Student: The target is an IS200/IS605 family transposase from Phycisphaerae: MPRNVYWELHYHFVWRTKDNSPMLAPAVEQLTHKFLVHRALQTPEAIVHAVGGIEDHVHMAVSLPPTVQLAEWVGDLKGATSHHINHGPSGPGALAWQTGYGVVSFGKRDLPWVVEYVRNQREHHAAGRVQDRLERITQMEVSPPEGEPC

The starting nanobody, numbered sequentially along its chain, is: QVQLQESGGGLVQAGESLRLSCAASGGTFSLYYMGWFRQAPGKEREFVASITGSGTTSYAMDFVKGRFTISRDNSKNTLYLQMNSLKPEDTAVYYCAAARFIPRDGDTEFLDYWGQGTQVTVSS

Modelled complex:
């Protein structure tokens, strides 16, 4: 792709651990988030604005050039990260991801609040102040009848 | 890919002011996290100030914040450090840095791009 293209593309990614298992305890989480940043920055011109999450999911706010194929990019991140963690000090089976991810784009005016949301995941989830658009990975189209507990 | 070039250093008397500039070339300057660091002879490089692409600033110590101001002009791809009321203790090589990620704790591991530095010397 020519270097003369103007782009301004900001994405929020979210994905979960296998079966929402709380695999991202603090030590595993720290290693996981650090590796995610290192791997994401192997993409030329990528900017990582924030990485965050709690024990069962990860959020990333990034800017990526238009040459990046998003599905392949996040798939590589997820696969490389679980491989790295499971072959490191945490031992085999320490980390497995659920299939799927959520991605949304956002404008630069939203960047400060998206970064704040990603960086303070524990506080947002503990207080019940979650952003549905940024937590959505897969939506079940078939719901229980009205009045059933969610 | 990002190249950084500092300018504006020099020899000044205590109490005077200097404005450092850092010209950046490459990519999407407005998205990069930018900062100033300094290194006095025989000492480790230390954080001075940083600024996000949206303009949020951070300073190392209260006395720096009261005398030094970091700013950026995204239309000119330039980072600035205004240094007022200079003291001999401010004598150092000042470095511009850029990052594609900054950890919240000020860890420099992800500072990928550095300028060559500009000397600031403050005589008493």
């Amino acid at each position: 792709m020519p270097r003369n293209v103007y782009w301004e593309l900001h994405y929020h990614f979210v994905w979960r651990t296998k079966d929402n298992s709380p695999m991202l305890a603090p030590a595993v989480e720290q290693l996981t988030h650090k590796f995610l940043v290192h791997r994401a920055l192997q993409t030329p011109e990528a900017i990582v604005h924030a990485v965050g999450g709690i024990e069962d999911h990860v959020h990333m706010a990034v800017s990526l050039p238009p040459t990046v194929q998003l599905a392949e990019w996040v798939g590589d991140l997820k696969g490389a990260t679980s491989h790295h963690i499971n072959h490191g000090p945490s031992g085999p089976g320490a980390l497995a991801w659920q299939t799927g991810y959520g991605v949304v784009s956002f404008g630069k005016r939203d960047l400060p609040w998206v970064v704040e949301y990603v960086r303070n995941q524990r506080e947002h989830h503990a207080a019940g102040r979650v952003q549905d658009r940024l937590e959505r990975i897969t939506q079940m189209e078939v719901s229980p009848p009205e009045g059933e507990p969610c | 890919q990002v190249q950084l070039q500092e300018s504006g250093g020099g020899l000044v008397q205590a109490g005077e002011s200097l404005r450092l500039s850092c010209a950046a070339s490459g990519g999407t300057f407005s998205l990069y996290y930018m900062g100033w660091f300094r290194q006095a002879p025989g000492k480790e490089r230390e954080f001075v100030a940083s600024i996000t692409g949206s303009g949020t600033t951070s300073y190392a110590m209260d006395f720096v914040k009261g005398r030094f101001t970091i700013s950026r002009d995204n239309s000119k791809n330039t980072l600035y450090l205004q240094m007022n009321s200079l003291k001999p203790e401010d004598t150092a090589v000042y470095y511009c840095a850029a990052a594609r990620f900054i950890p919240r704790d000020g860890d420099t591991e992800f500072l990928d791009y550095w300028g060559q530095g500009t000397q600031v010397t403050v005589s008493s």

Tutor: All structures and binding effects here are computed from modelled interfaces, not measured.

Student: The binder's F101, in CDR3, rests against target V37 and V48. Would it bind better or worse after F101V?

Tutor: Worse, the predictions say. No reliable pose emerges, perhaps because valine is too short to span that hydrophobic patch. The starting design remains the incumbent.

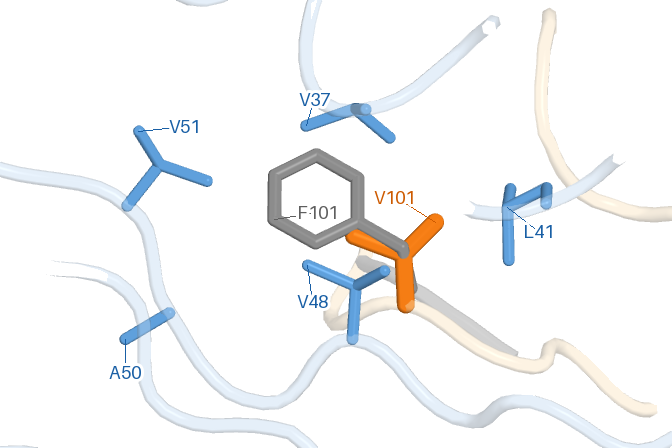
F101V near target V37, L41 and V48, with the old side chain gray, the new one orange and target residues blue. Only one of the repeated predictions is pictured each time, with dashes for its possible hydrogen bonds; the discussion ignores those that don't recur across predictions.

Student: Y33, in CDR1, touches and hydrogen-bonds to target H49, while F110, in CDR3, lies against target V37 and H38. What is the consequence of Y33D+F110I?

Tutor: Greatly reduced predicted binding, with no dependable pose. Two aromatic rings go at once, so neither replacement can be blamed alone.

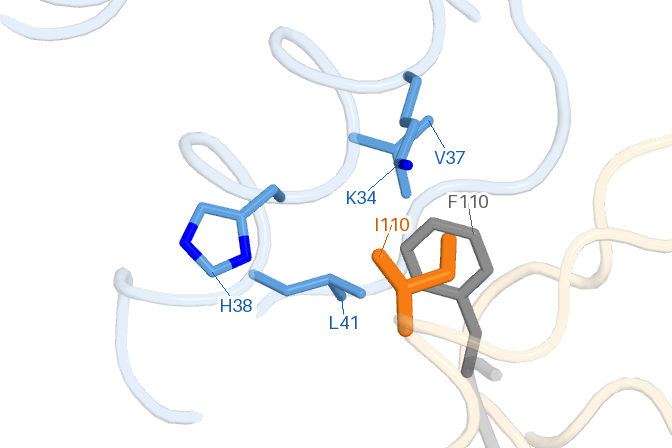
F110I near target K34, V37, H38 and L41.

Student: L31, in CDR1, contacts target I47. Would the L31K variant bind less well than the incumbent?

Tutor: No, it should bind about as well, so the incumbent stays. Lysine keeps I47, touches target W7 and hydrogen-bonds to its backbone. Binder R104 loses a hydrogen bond to the backbone of target R119, which may offset the gain.

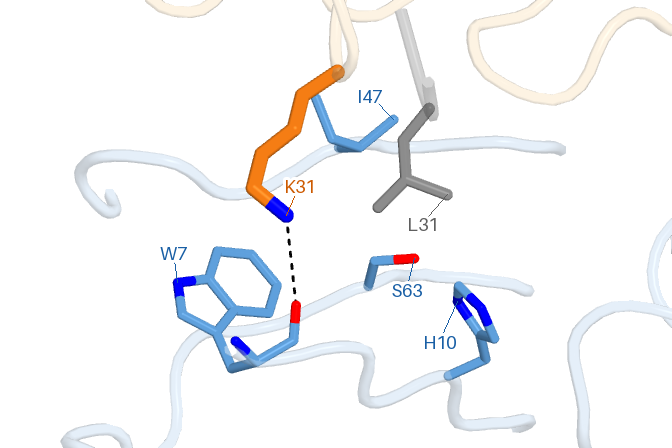
L31K near target W7 and I47.

Student: Is Y33H, which changes the ring that bonds to target H49, beneficial, detrimental or neutral?

Tutor: Neutral in the model, and not adopted. Histidine nestles against target I47 and H49 and hydrogen-bonds to the V48 backbone instead. One polar ring can apparently stand in for another.

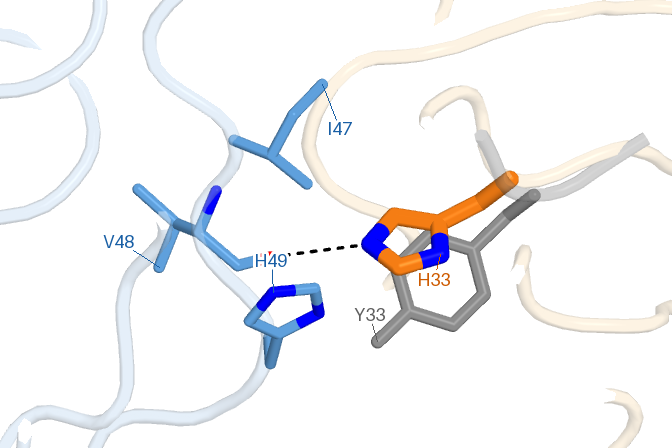
Y33H beside target I47, V48 and H49.

Student: L31 touches target I47, and R104, in CDR3, bonds to the backbone of target R119 despite their like charges. True or false: with L31R+R104E, the binder falls behind the incumbent.

Tutor: False; it is predicted to bind better and becomes the incumbent. R31 contacts target W7 and I47 and bonds to the W7 backbone, while E104 forms a salt bridge with R119. Binder Y33 picks up I47 as Y32 lets go. Turning repulsion into attraction plausibly helps, though neither replacement is isolated.

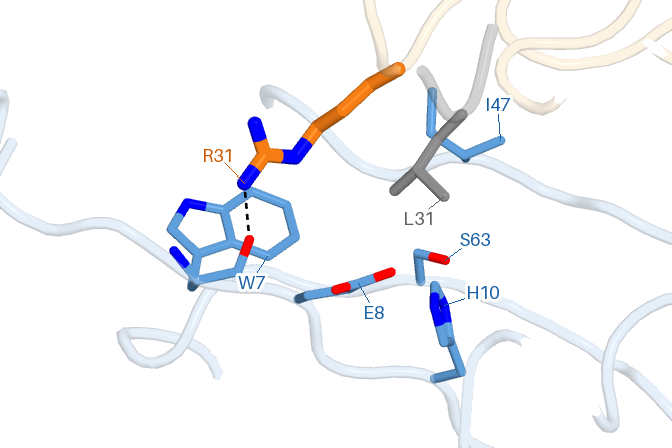
L31R near target W7, H10 and I47.

Student: S58, in CDR2, has no steady contact with the target. Better or worse after S58T?

Tutor: Neither; predicted binding is similar. Threonine makes no lasting contact either, and S58 stays.

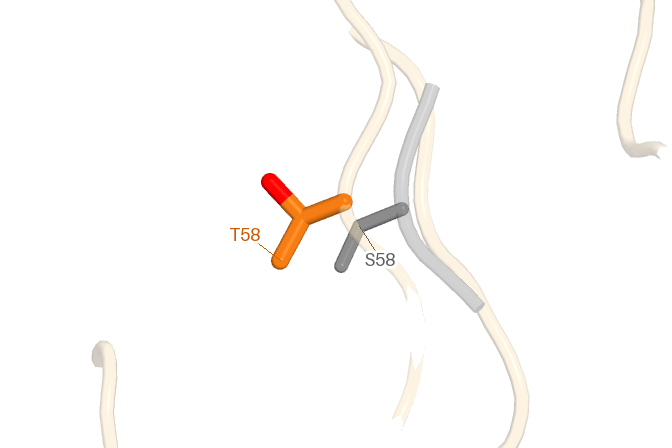
S58T, with no target residue close enough to draw.

Student: E104 pairs with target R119, and F110 covers target V37 and H38. What does E104R+F110S do?

Tutor: It sharply reduces predicted binding and leaves no trustworthy pose. Like charges meet again, and a large hydrophobic ring disappears. The starting design held a pose with R104, which casts suspicion on serine without proving it responsible.

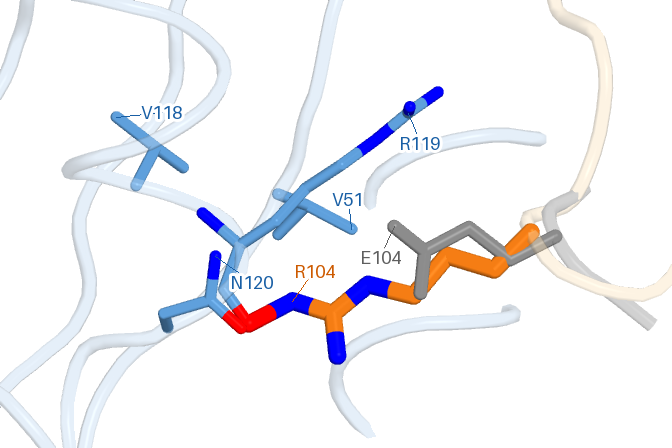
E104R near target V118, R119 and N120.

Student: F101 sits on target V37 and V48, and F110 on V37 and H38. Would F101L+F110I bind less well than the incumbent?

Tutor: Yes, far less well by prediction, and the pose is uncertain. Both replacements are hydrophobic, so ring size or shape probably matters at one position or both.

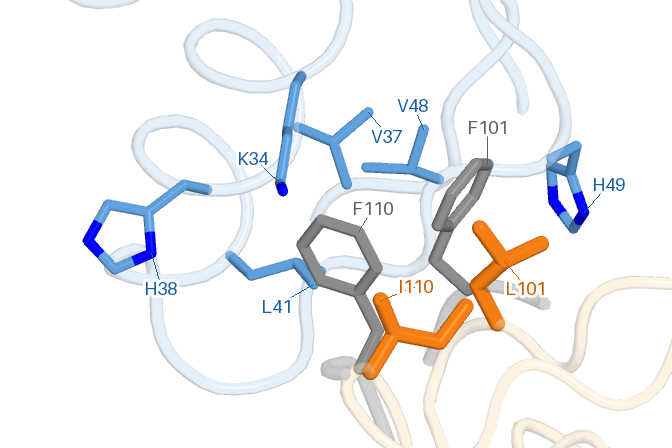
F101L+F110I laid onto the earlier design's pose, near target V37, H38, L41 and V48.

Student: How would you label F101V, again replacing the ring on target V37 and V48, now that R31 and E104 are present?

Tutor: Detrimental, as modelled. Valine only grazes target V37, L41 and V48, and binder E104 loses its packing against R119. That supports the idea that valine lacks the reach.

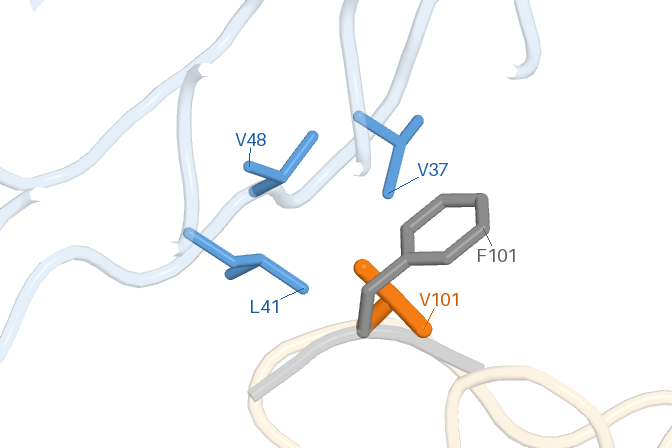
F101V near target V37, L41 and V48.

Student: T52, in CDR2, makes no consistent target contact. True or false: T52S weakens binding.

Tutor: False; predicted binding improves, making this the incumbent. Serine has no steady contact either, but binder D107 gains a salt bridge with target K34. The effect may be indirect, and the contacts don't show how it arises.

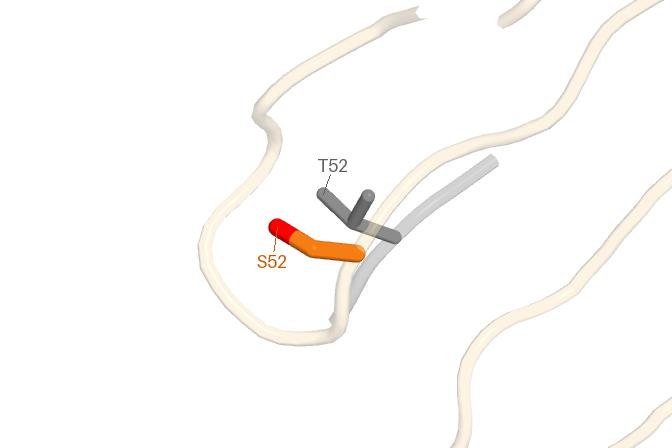
T52S, with no target residue near enough to show.

Student: R31 touches target W7 and I47 and bonds to the W7 backbone. Better or worse after R31Y?

Tutor: Much worse, the model suggests. Tyrosine keeps I47 but trades W7 for contact with target E45 and a bond to its backbone. Leucine also lacked the W7 bond, so that loss may not be the whole story; a bulky, rigid ring may fit poorly here.

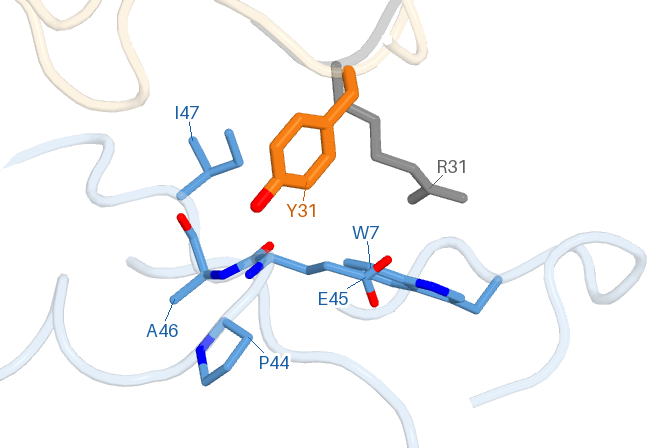
R31Y near target W7, E45 and I47.

Student: Y33 now lies against target I47 and H49, still bonding to H49. What follows from Y33T?

Tutor: A large drop in predicted binding. Threonine has no stable contact, binder R31 and R100 both lose I47, and R31 loses its W7 bond. A new salt bridge from binder D105 to target K34 doesn't compensate. Since histidine was tolerated, a ring here probably helps seat its neighbours.

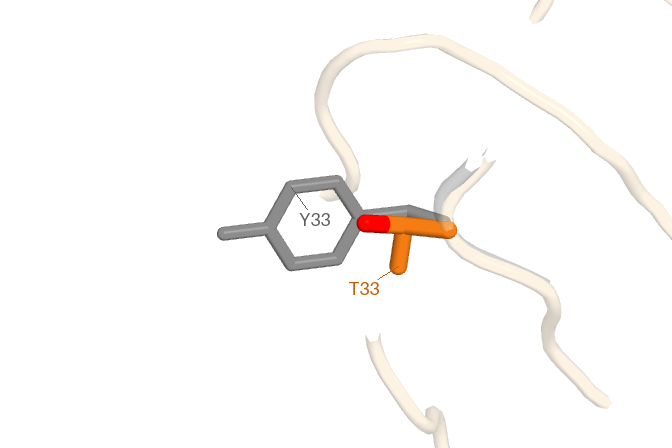
Y33T, with the old binder laid onto the new pose and no target residue close enough to draw.

Student: R100, in CDR3, hydrogen-bonds to the backbones of target L41, T43 and A46, touches L41 and I47, and pairs backbone to backbone with V48. Would R100N bind less well?

Tutor: Yes, far less well in the predictions, with no credible pose. Asparagine is probably too short to reproduce the several bonds that arginine donates from its long side chain.

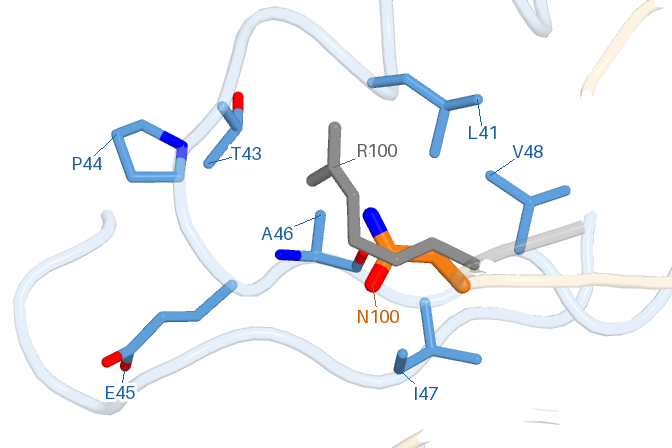
R100N laid onto the earlier design's pose, near target L41, T43, A46, I47 and V48.

Student: T57, in CDR2, has no regular target partner. Is T57L beneficial, detrimental or neutral?

Tutor: Beneficial by prediction, and it becomes the incumbent. Leucine settles against L111, P112 and V115 on a target helix, likely burying a hydrophobic patch that threonine left unused.

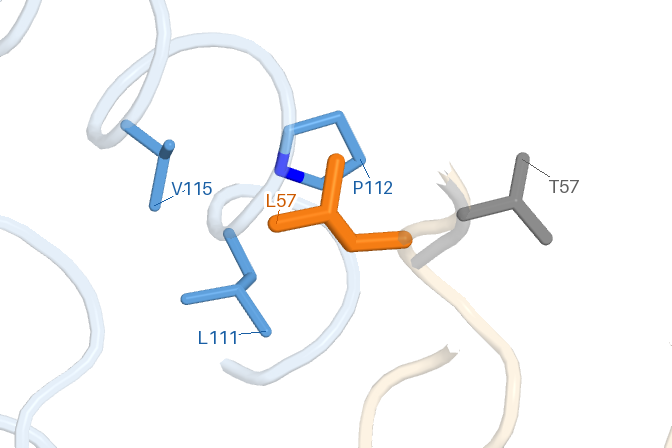
T57L near target L111, P112 and V115, with the old binder laid onto the new pose.

Student: E104 bridges to target R119, and F110 now touches target V37, H38 and L41. True or false: E104L+F110Q binds less well than the incumbent.

Tutor: True, it is expected to bind less well. Leucine still touches R119 but cannot form the salt bridge, and glutamine just brushes H38 and L41. Either loss could contribute.

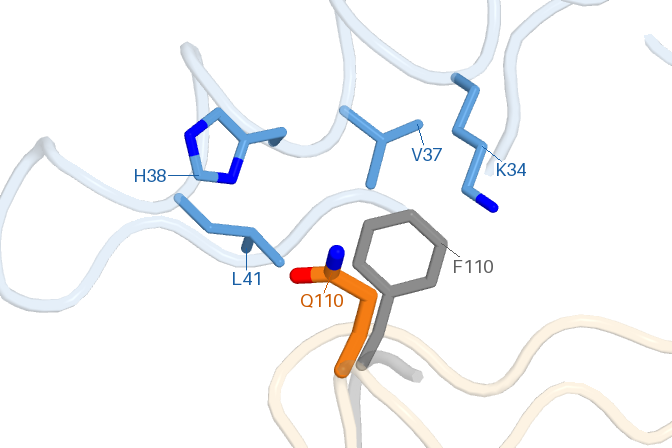
F110Q near target V37, H38 and L41.

Student: And F110L alone, replacing that ring on target V37, H38 and L41: better or worse?

Tutor: Far worse, as computed. Leucine keeps V37 and L41 but loses H38, suggesting that the broad ring matters. The contacts don't explain why the variant with glutamine suffers less.

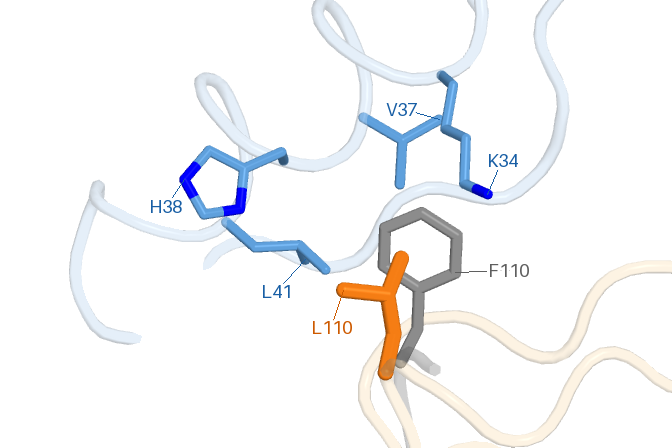
F110L near target V37, H38 and L41.

Student: Which design is best overall?

Tutor: The one carrying L31R+T52S+T57L+R104E, which has a confidently modelled interface and is predicted to bind far better than the start: QVQLQESGGGLVQAGESLRLSCAASGGTFSRYYMGWFRQAPGKEREFVASISGSGTLSYAMDFVKGRFTISRDNSKNTLYLQMNSLKPEDTAVYYCAAARFIPEDGDTEFLDYWGQGTQVTVSS

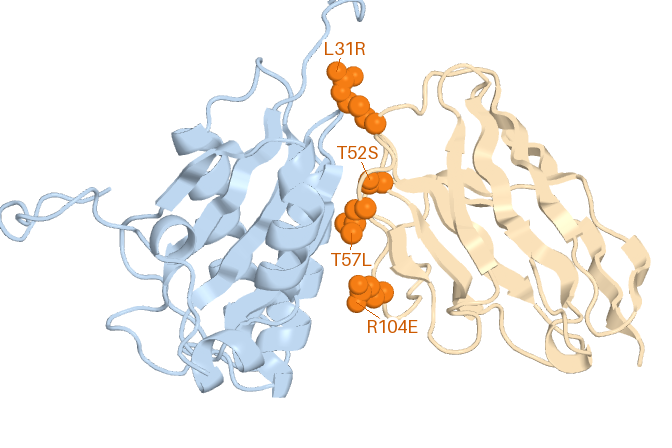
The final complex, with the target pale blue, the binder pale orange and side chains that differ from the start as orange spheres.

Student: What does this target want from a binder?

Tutor: The predictions favor a CDR3 anchored by R100, bonding to the target backbone at L41, T43 and A46, and by phenylalanines at 101 and 110, covering target V37, H38, L41 and V48. Around these, acidic binder residues meet positive charges: E104 pairs with target R119, and D107 and E109 with K34.

In CDR1, they favor a polar ring at 33, tyrosine or histidine, against target I47 and H49, and accommodate a long, flexible side chain at 31 reaching W7. In CDR2, they favor leucine at 57 for the target's L111, P112 and V115 patch, and serine at 52 for less clear reasons.

They argue against shortening R100, swapping the rings at 33, 101 or 110 for smaller non-aromatic side chains, putting tyrosine at 31 and, more tentatively, facing target R119 with another positive charge.